# Substitutions in a minibinder against a DUF433 protein

The target is a DUF433 domain-containing protein from Cyanobacteriota, possibly a single domain of it.

Target sequence: MTLKDLERELLALNSHEKAQIIQFLVRSLSNVWQGIEKTSGVCGGDARIANTRIPVWSLVNYRRLGASDLQILQDFPQLNAEDLVNVWAYADNHPEEIDAAIKRNEDNDENEENVSETGFLN

The binder is a 68-residue, three-helix miniprotein.

Starting sequence: SREFRILALRAQIEFAIFLGSLEADTKSPEVQRASDAFIDGAIDRHAPPGLPPRERRKLRRQALRMRD

Backbone model:
Amino acid sequence: MTLKDLERELLALNSHEKAQIIQFLVRSLSNVWQGIEKTSGVCGGDARIANTRIPVWSLVNYRRLGASDLQILQDFPQLNAEDLVNVWAYADNHPEEIDAAIKRNEDNDENEENVSETGFLN
Amino acid sequence: SREFRILALRAQIEFAIFLGSLEADTKSPEVQRASDAFIDGAIDRHAPPGLPPRERRKLRRQALRMRD
Repeated sequence: MTLKDLERELLALNSHEKAQIIQFLVRSLSNVWQGIEKTSGVCGGDARIANTRIPVWSLVNYRRLGASDLQILQDFPQLNAEDLVNVWAYADNHPEEIDAAIKRNEDNDENEENVSETGFLN
Repeated sequence: SREFRILALRAQIEFAIFLGSLEADTKSPEVQRASDAFIDGAIDRHAPPGLPPRERRKLRRQALRMRD
């Protein structure tokens, strides 16, 4: 179905139906970022690339460690440039959320090292 | 260690991509066996020669958290 086909169908709606579609579209855009999803029970609810389990924070952290967009696309051929644009846009508009997620990952790594230091072997 | 963080993060992202390719419940025994095998293979492909066993276990632990 093309966009023109959809436009024709939308124009045929009565005023009440049009108002309902407008309200639905406004709600669907609110707090929704292109290509980024948050779902309870997936990645701990962290923002992720839609239809993947790749958290936004992981790619931001990888960039902070020196990876360029080109390096990321070469390292992970399943990703495309649009995915990265969406990730960076989300991160730029949610810096505290992403920083907190990166920090939680670092704190977990530190705790795992401390457990090993205590001689807890299994 | 910055080099270890880079290695861990690459393994985590590769593992996330693998998990996303599965349509099954990540808690099922079949998914857990396949994902265990995948992460071991990914570590073997990316780890430098002579990676200490302690660091290998840490890397594996970190990657497996993505399954949660």

The target site combines helical residues, including S58, Y62, L65 and D75, with loop residues such as R53, I54, P55 and F76. All structures and binding effects here come from computed predictions, not measurements. Each design makes one substitution in the running best, initially the starting sequence.

## The binder's first helix and the loop after it

The first design makes L22P, at a loop leucine with no consistent target contact. With this substitution, binding would probably be improved, and it is carried forward. Proline rests against target V42, R48, N51 and T52, while the backbones of binder residues 21, 22 and 24 hydrogen-bond to target R53. Its rigid ring plausibly holds the loop in a shape that presents these backbone groups.

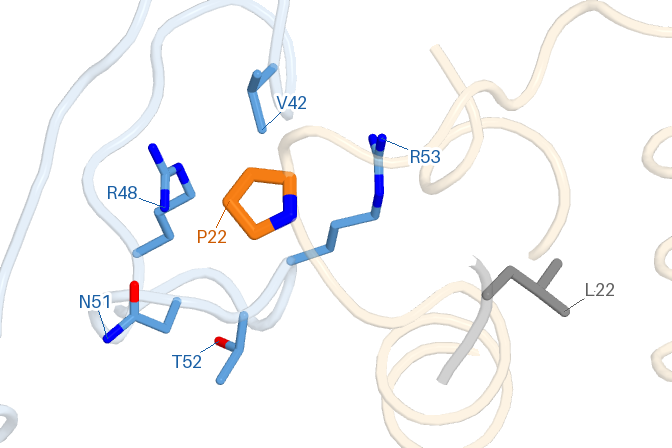
L22P beside target V42, R48, N51, T52 and R53, with the old binder overlaid on the new pose, the old side chain gray, the new one orange and target residues blue. The close-ups each come from a single predicted structure, whose polar contacts are dashed; the text follows the consensus of the predictions, so the two can differ.

I6R replaces a first-helix isoleucine that touches target L65. Note on I6R: predicted binding stays put, so isoleucine remains. Arginine reaches both Y62 and L65 of the target, and its long aliphatic stem may stand in for the isoleucine.

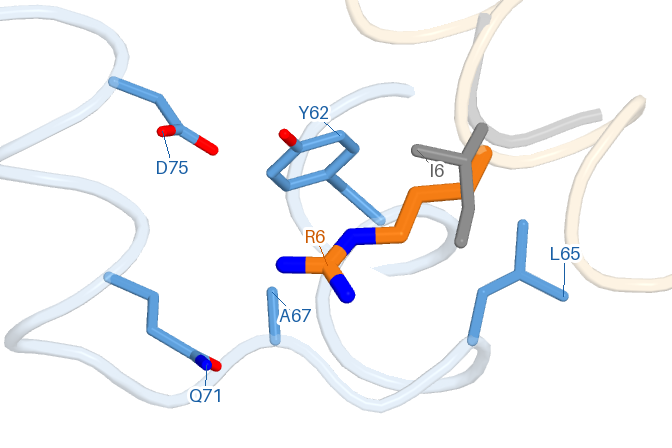
I6R with target Y62, L65, A67, Q71 and D75.

I13E changes a first-helix isoleucine lying against target S58 and F76. I'd call it a heavy loser for predicted binding, and it is dropped. The binder can no longer be placed reliably on the target. A likely cause is the cost of burying a charge beside an aromatic ring.

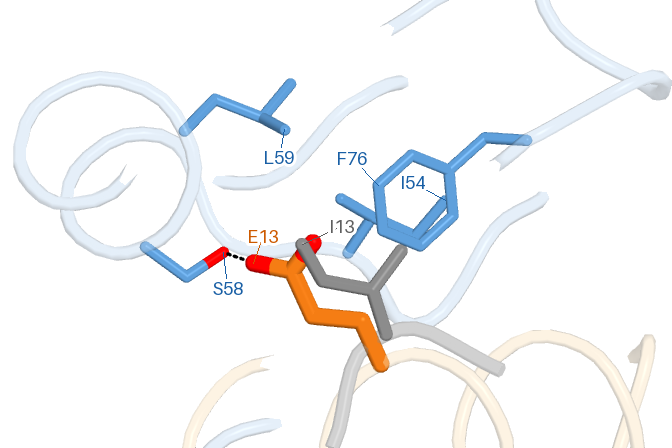
I13E with target I54, S58, L59 and F76.

## Around the target's R53 and P55

M66Y changes a third-helix methionine that rests on target P55. Its predicted effect on binding is negative, so methionine stays. Tyrosine touches target C43, P55 and W57 and hydrogen-bonds to D46 and W57. These added contacts do not explain the loss, a reminder that a busier interface need not be a better one.

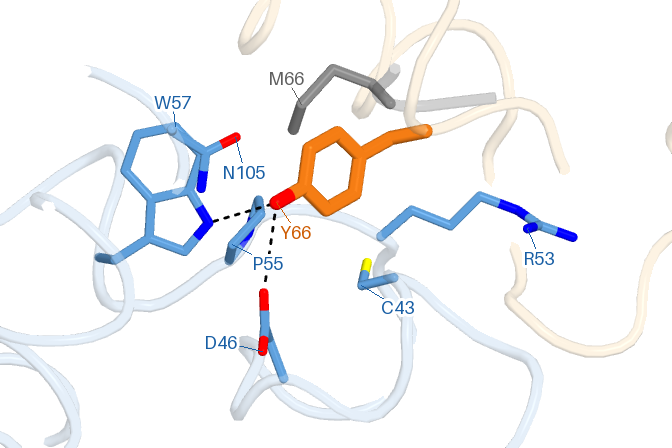
M66Y with target C43, D46, P55 and W57.

T26D replaces a loop threonine that only grazes target R53. In modelled binding, this design is inferior to the running best and is set aside. Aspartate finds no lasting partner, and binder P22 loses its contact with target R48 and its backbone hydrogen bond to R53. Although binder G20 gains a backbone bond to R53, the loop may have settled into a less favorable shape.

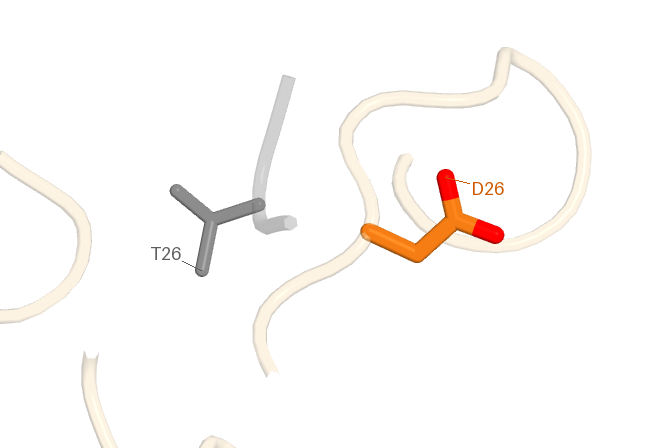
T26D, with the old binder overlaid on the new pose and no target residue near enough to draw.

## The patch around target F76

I13W puts a large aromatic group in place of the isoleucine against target S58 and F76. If it were made, binding would probably be severely compromised, so it is not kept. The binder shifts, with tryptophan meeting target I54, D75, F76 and P77. Binder R10, E14 and A16 lose their respective contacts with target Y62, F76 and I54, despite new hydrogen bonds near the binder's C-terminus. The ring seems too bulky to let the first helix sit as before.

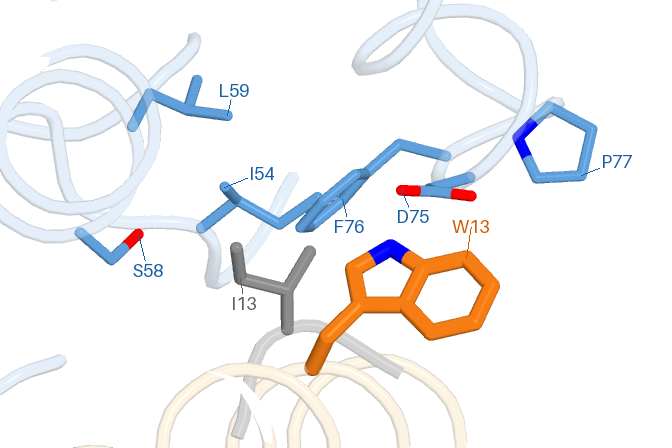
I13W with target I54, D75, F76 and P77.

I13T swaps the same isoleucine for a smaller, polar residue that is also branched. Note on I13T: computed binding goes down, and isoleucine stays. Threonine still touches target F76 and hydrogen-bonds to S58, but this apparently does not repay the lost nonpolar surface. Together, the three variants suggest that position 13 needs both hydrophobicity and moderate size.

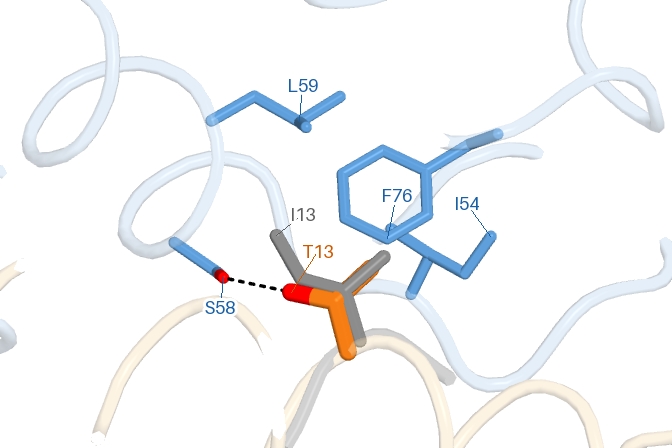
I13T with target I54, S58, L59 and F76.

## The rim and outer surface

R54F replaces a third-helix arginine that forms a salt bridge with target E113 and a hydrogen bond to its backbone. I'd call it neutral for predicted binding, and the running best stands. Phenylalanine makes no persistent contact. The lost interactions, near the target's acidic tail, may be too exposed to water to contribute much.

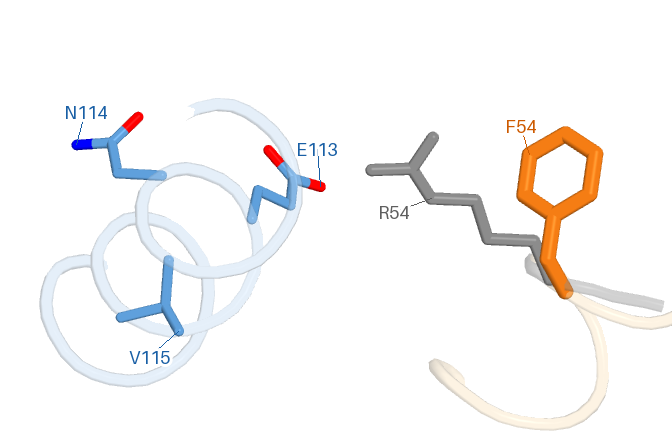
R54F with target E113, N114 and V115.

R45E reverses the charge of a second-helix arginine with no regular target partner. The expected effect on binding is neutral, and arginine is retained. Glutamate also fails to engage the target, which probably explains the indifference.

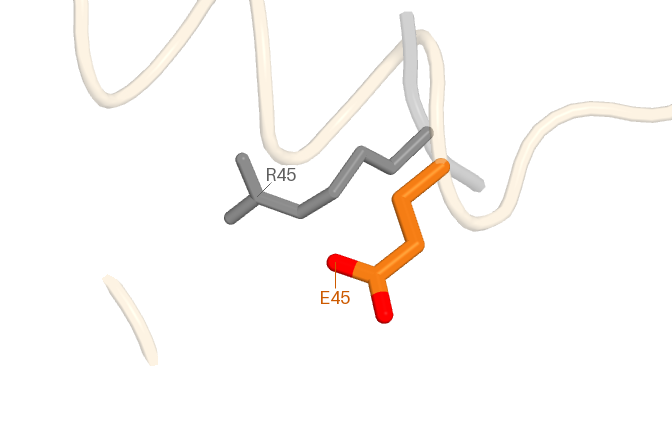
R45E, with no target residue near enough to draw.

R2Q changes an arginine at the start of the first helix that touches target L65 and hydrogen-bonds to its backbone. In predicted binding, the design is on par with the running best and is not adopted. Glutamine makes both interactions too, suggesting that neither needs a positive charge.

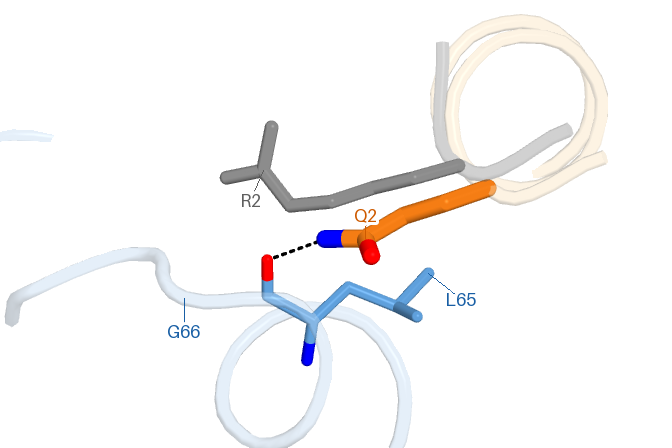
R2Q with target L65 and G66.

## Where the first helix meets the loop

S21Q replaces a loop serine whose backbone hydrogen-bonds to target R53. If it were made, modelled binding would be essentially untouched, so serine stays. Glutamine only brushes target N51 and R53, while binder K58 gains a salt bridge to target E113. These changes may offset each other, or this side chain may simply matter little.

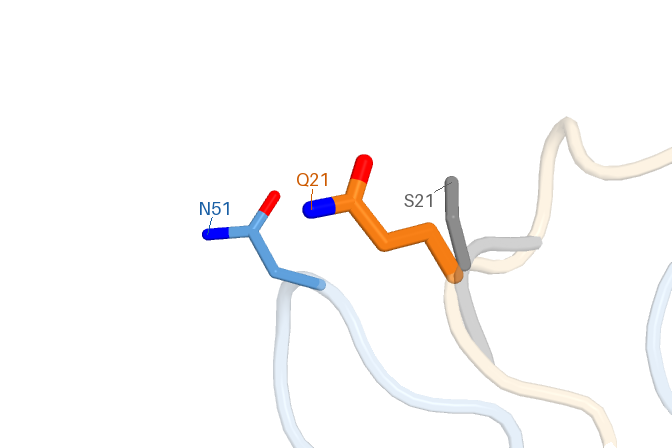
S21Q with target N51.

A16W enlarges a first-helix alanine that sits against target R53 and I54. Note on A16W: predicted binding goes up, and it joins L22P in the running best. Tryptophan spreads across target R53, P55, W57 and S58, probably covering surface that a methyl group cannot reach. Compare position 13, one helical turn away, where the same ring appears not to fit.

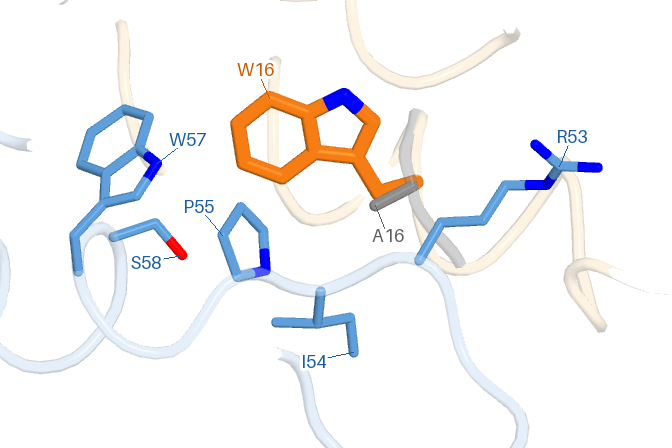
A16W with target R53, I54, P55, W57 and S58.

## Near the target's N105

R5Y replaces a first-helix arginine that leans on target L65 and forms a salt bridge with E106. I'd call it a major loser for computed binding, and arginine is kept. Tyrosine touches target N61 and L65 and hydrogen-bonds to N61 and N105. However, the salt bridge disappears, as does the hydrogen bond from binder R65 to target N105. This acidic neighborhood may prefer a positive charge to a neutral ring.

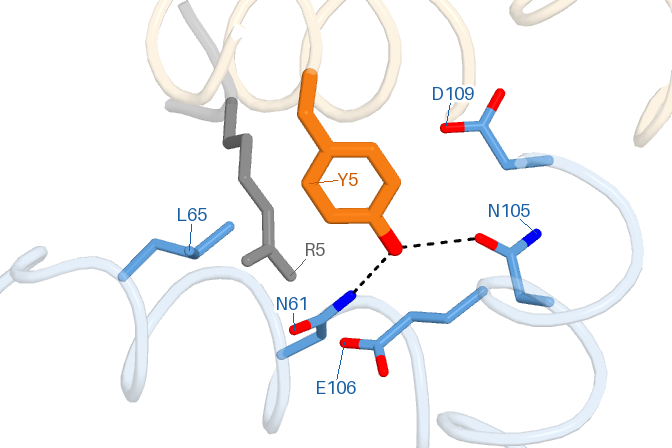
R5Y with target N61, L65, N105, E106 and D109.

R65L changes a third-helix arginine that hydrogen-bonds to target N105 and pairs with the charge of D109. The predicted effect on binding is negative, so it is not carried forward. Leucine has no stable contact with the target and can make neither polar interaction, which likely accounts for the decline.

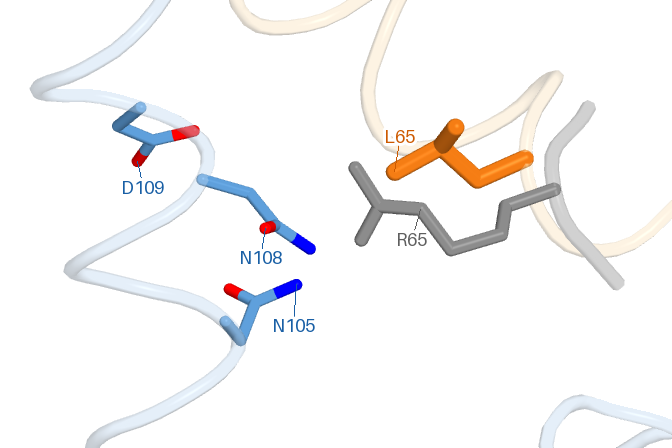
R65L with target N105, N108 and D109.

## The loop and first helix revisited

T26W replaces the loop threonine that lightly touches target R53. In predicted binding, this design is far inferior to the running best and is discarded. No dependable bound arrangement emerges, so contacts cannot explain the result. Since aspartate also fares poorly, threonine may help shape the loop despite making little contact itself.

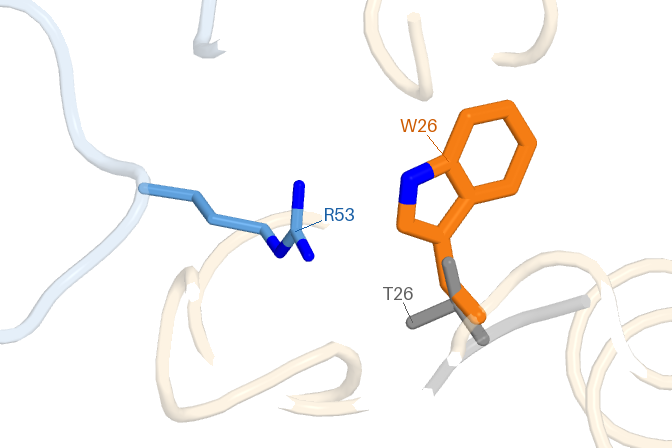
T26W with target R53.

I6R is now made in the design carrying L22P and A16W, where the isoleucine touches target Y62 and L65. With this substitution, binding would probably be improved, and the design becomes the running best. Arginine keeps both partners, while binder R2 gains a hydrogen bond to the backbone of target R64 and binder I13 gains contact with target Y62. A small adjustment of the helix may be responsible, though the contacts do not settle it. The earlier, neutral I6R design lacks only A16W, so a substitution's predicted value can depend on its background.

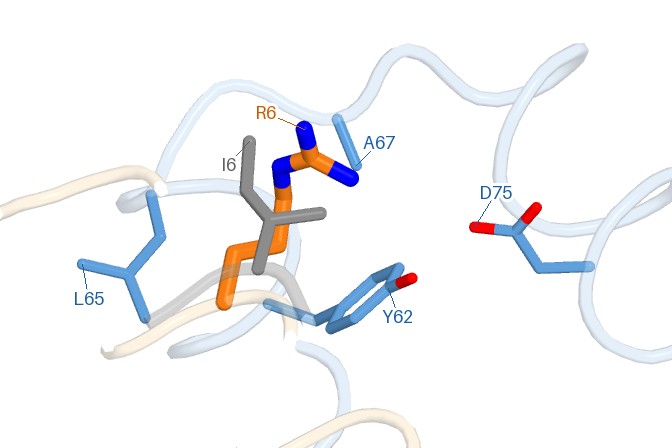
I6R with target Y62, L65, A67 and D75.

## The whole interface

The best design overall combines I6R, A16W and L22P. It is predicted to bind far better than the start, and its interface is modelled with confidence.

Final sequence: SREFRRLALRAQIEFWIFLGSPEADTKSPEVQRASDAFIDGAIDRHAPPGLPPRERRKLRRQALRMRD

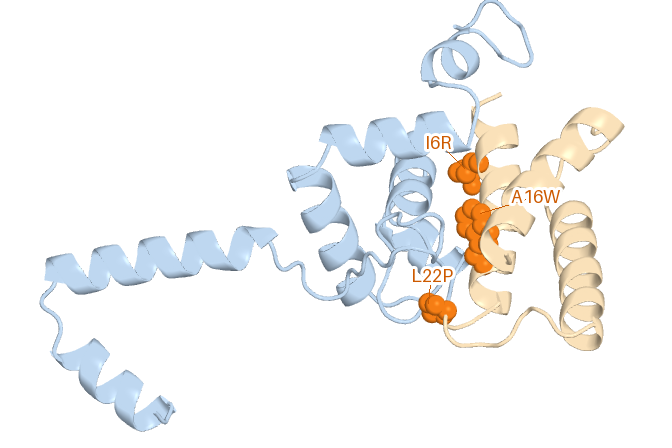
The final complex, with the target pale blue, the binder pale orange and the side chains from I6R, A16W and L22P as orange spheres.

The predictions favor a first helix with a hydrophobic face, where binder L9, I13 and I17 cover the target surface around I54, S58, Y62 and F76. Position 13 does best with a medium-sized nonpolar side chain, whereas position 16 benefits from a broad aromatic ring over target P55 and W57. Alongside that tryptophan, arginine is preferred at position 6. In the loop, the models favor proline at 22, with nearby backbone groups bonding to target R53, and threonine at 26.

They also favor keeping binder M66 and the arginines at 5 and 65, although the salt bridges of those arginines do not persist in the final model. Binder positions 2, 21, 45 and 54 each tolerate the one substitution tried. The changes to avoid, by these predictions, are charge, polarity or great bulk at 13, aspartate or tryptophan at 26, tyrosine at 5 or 66, and leucine at 65.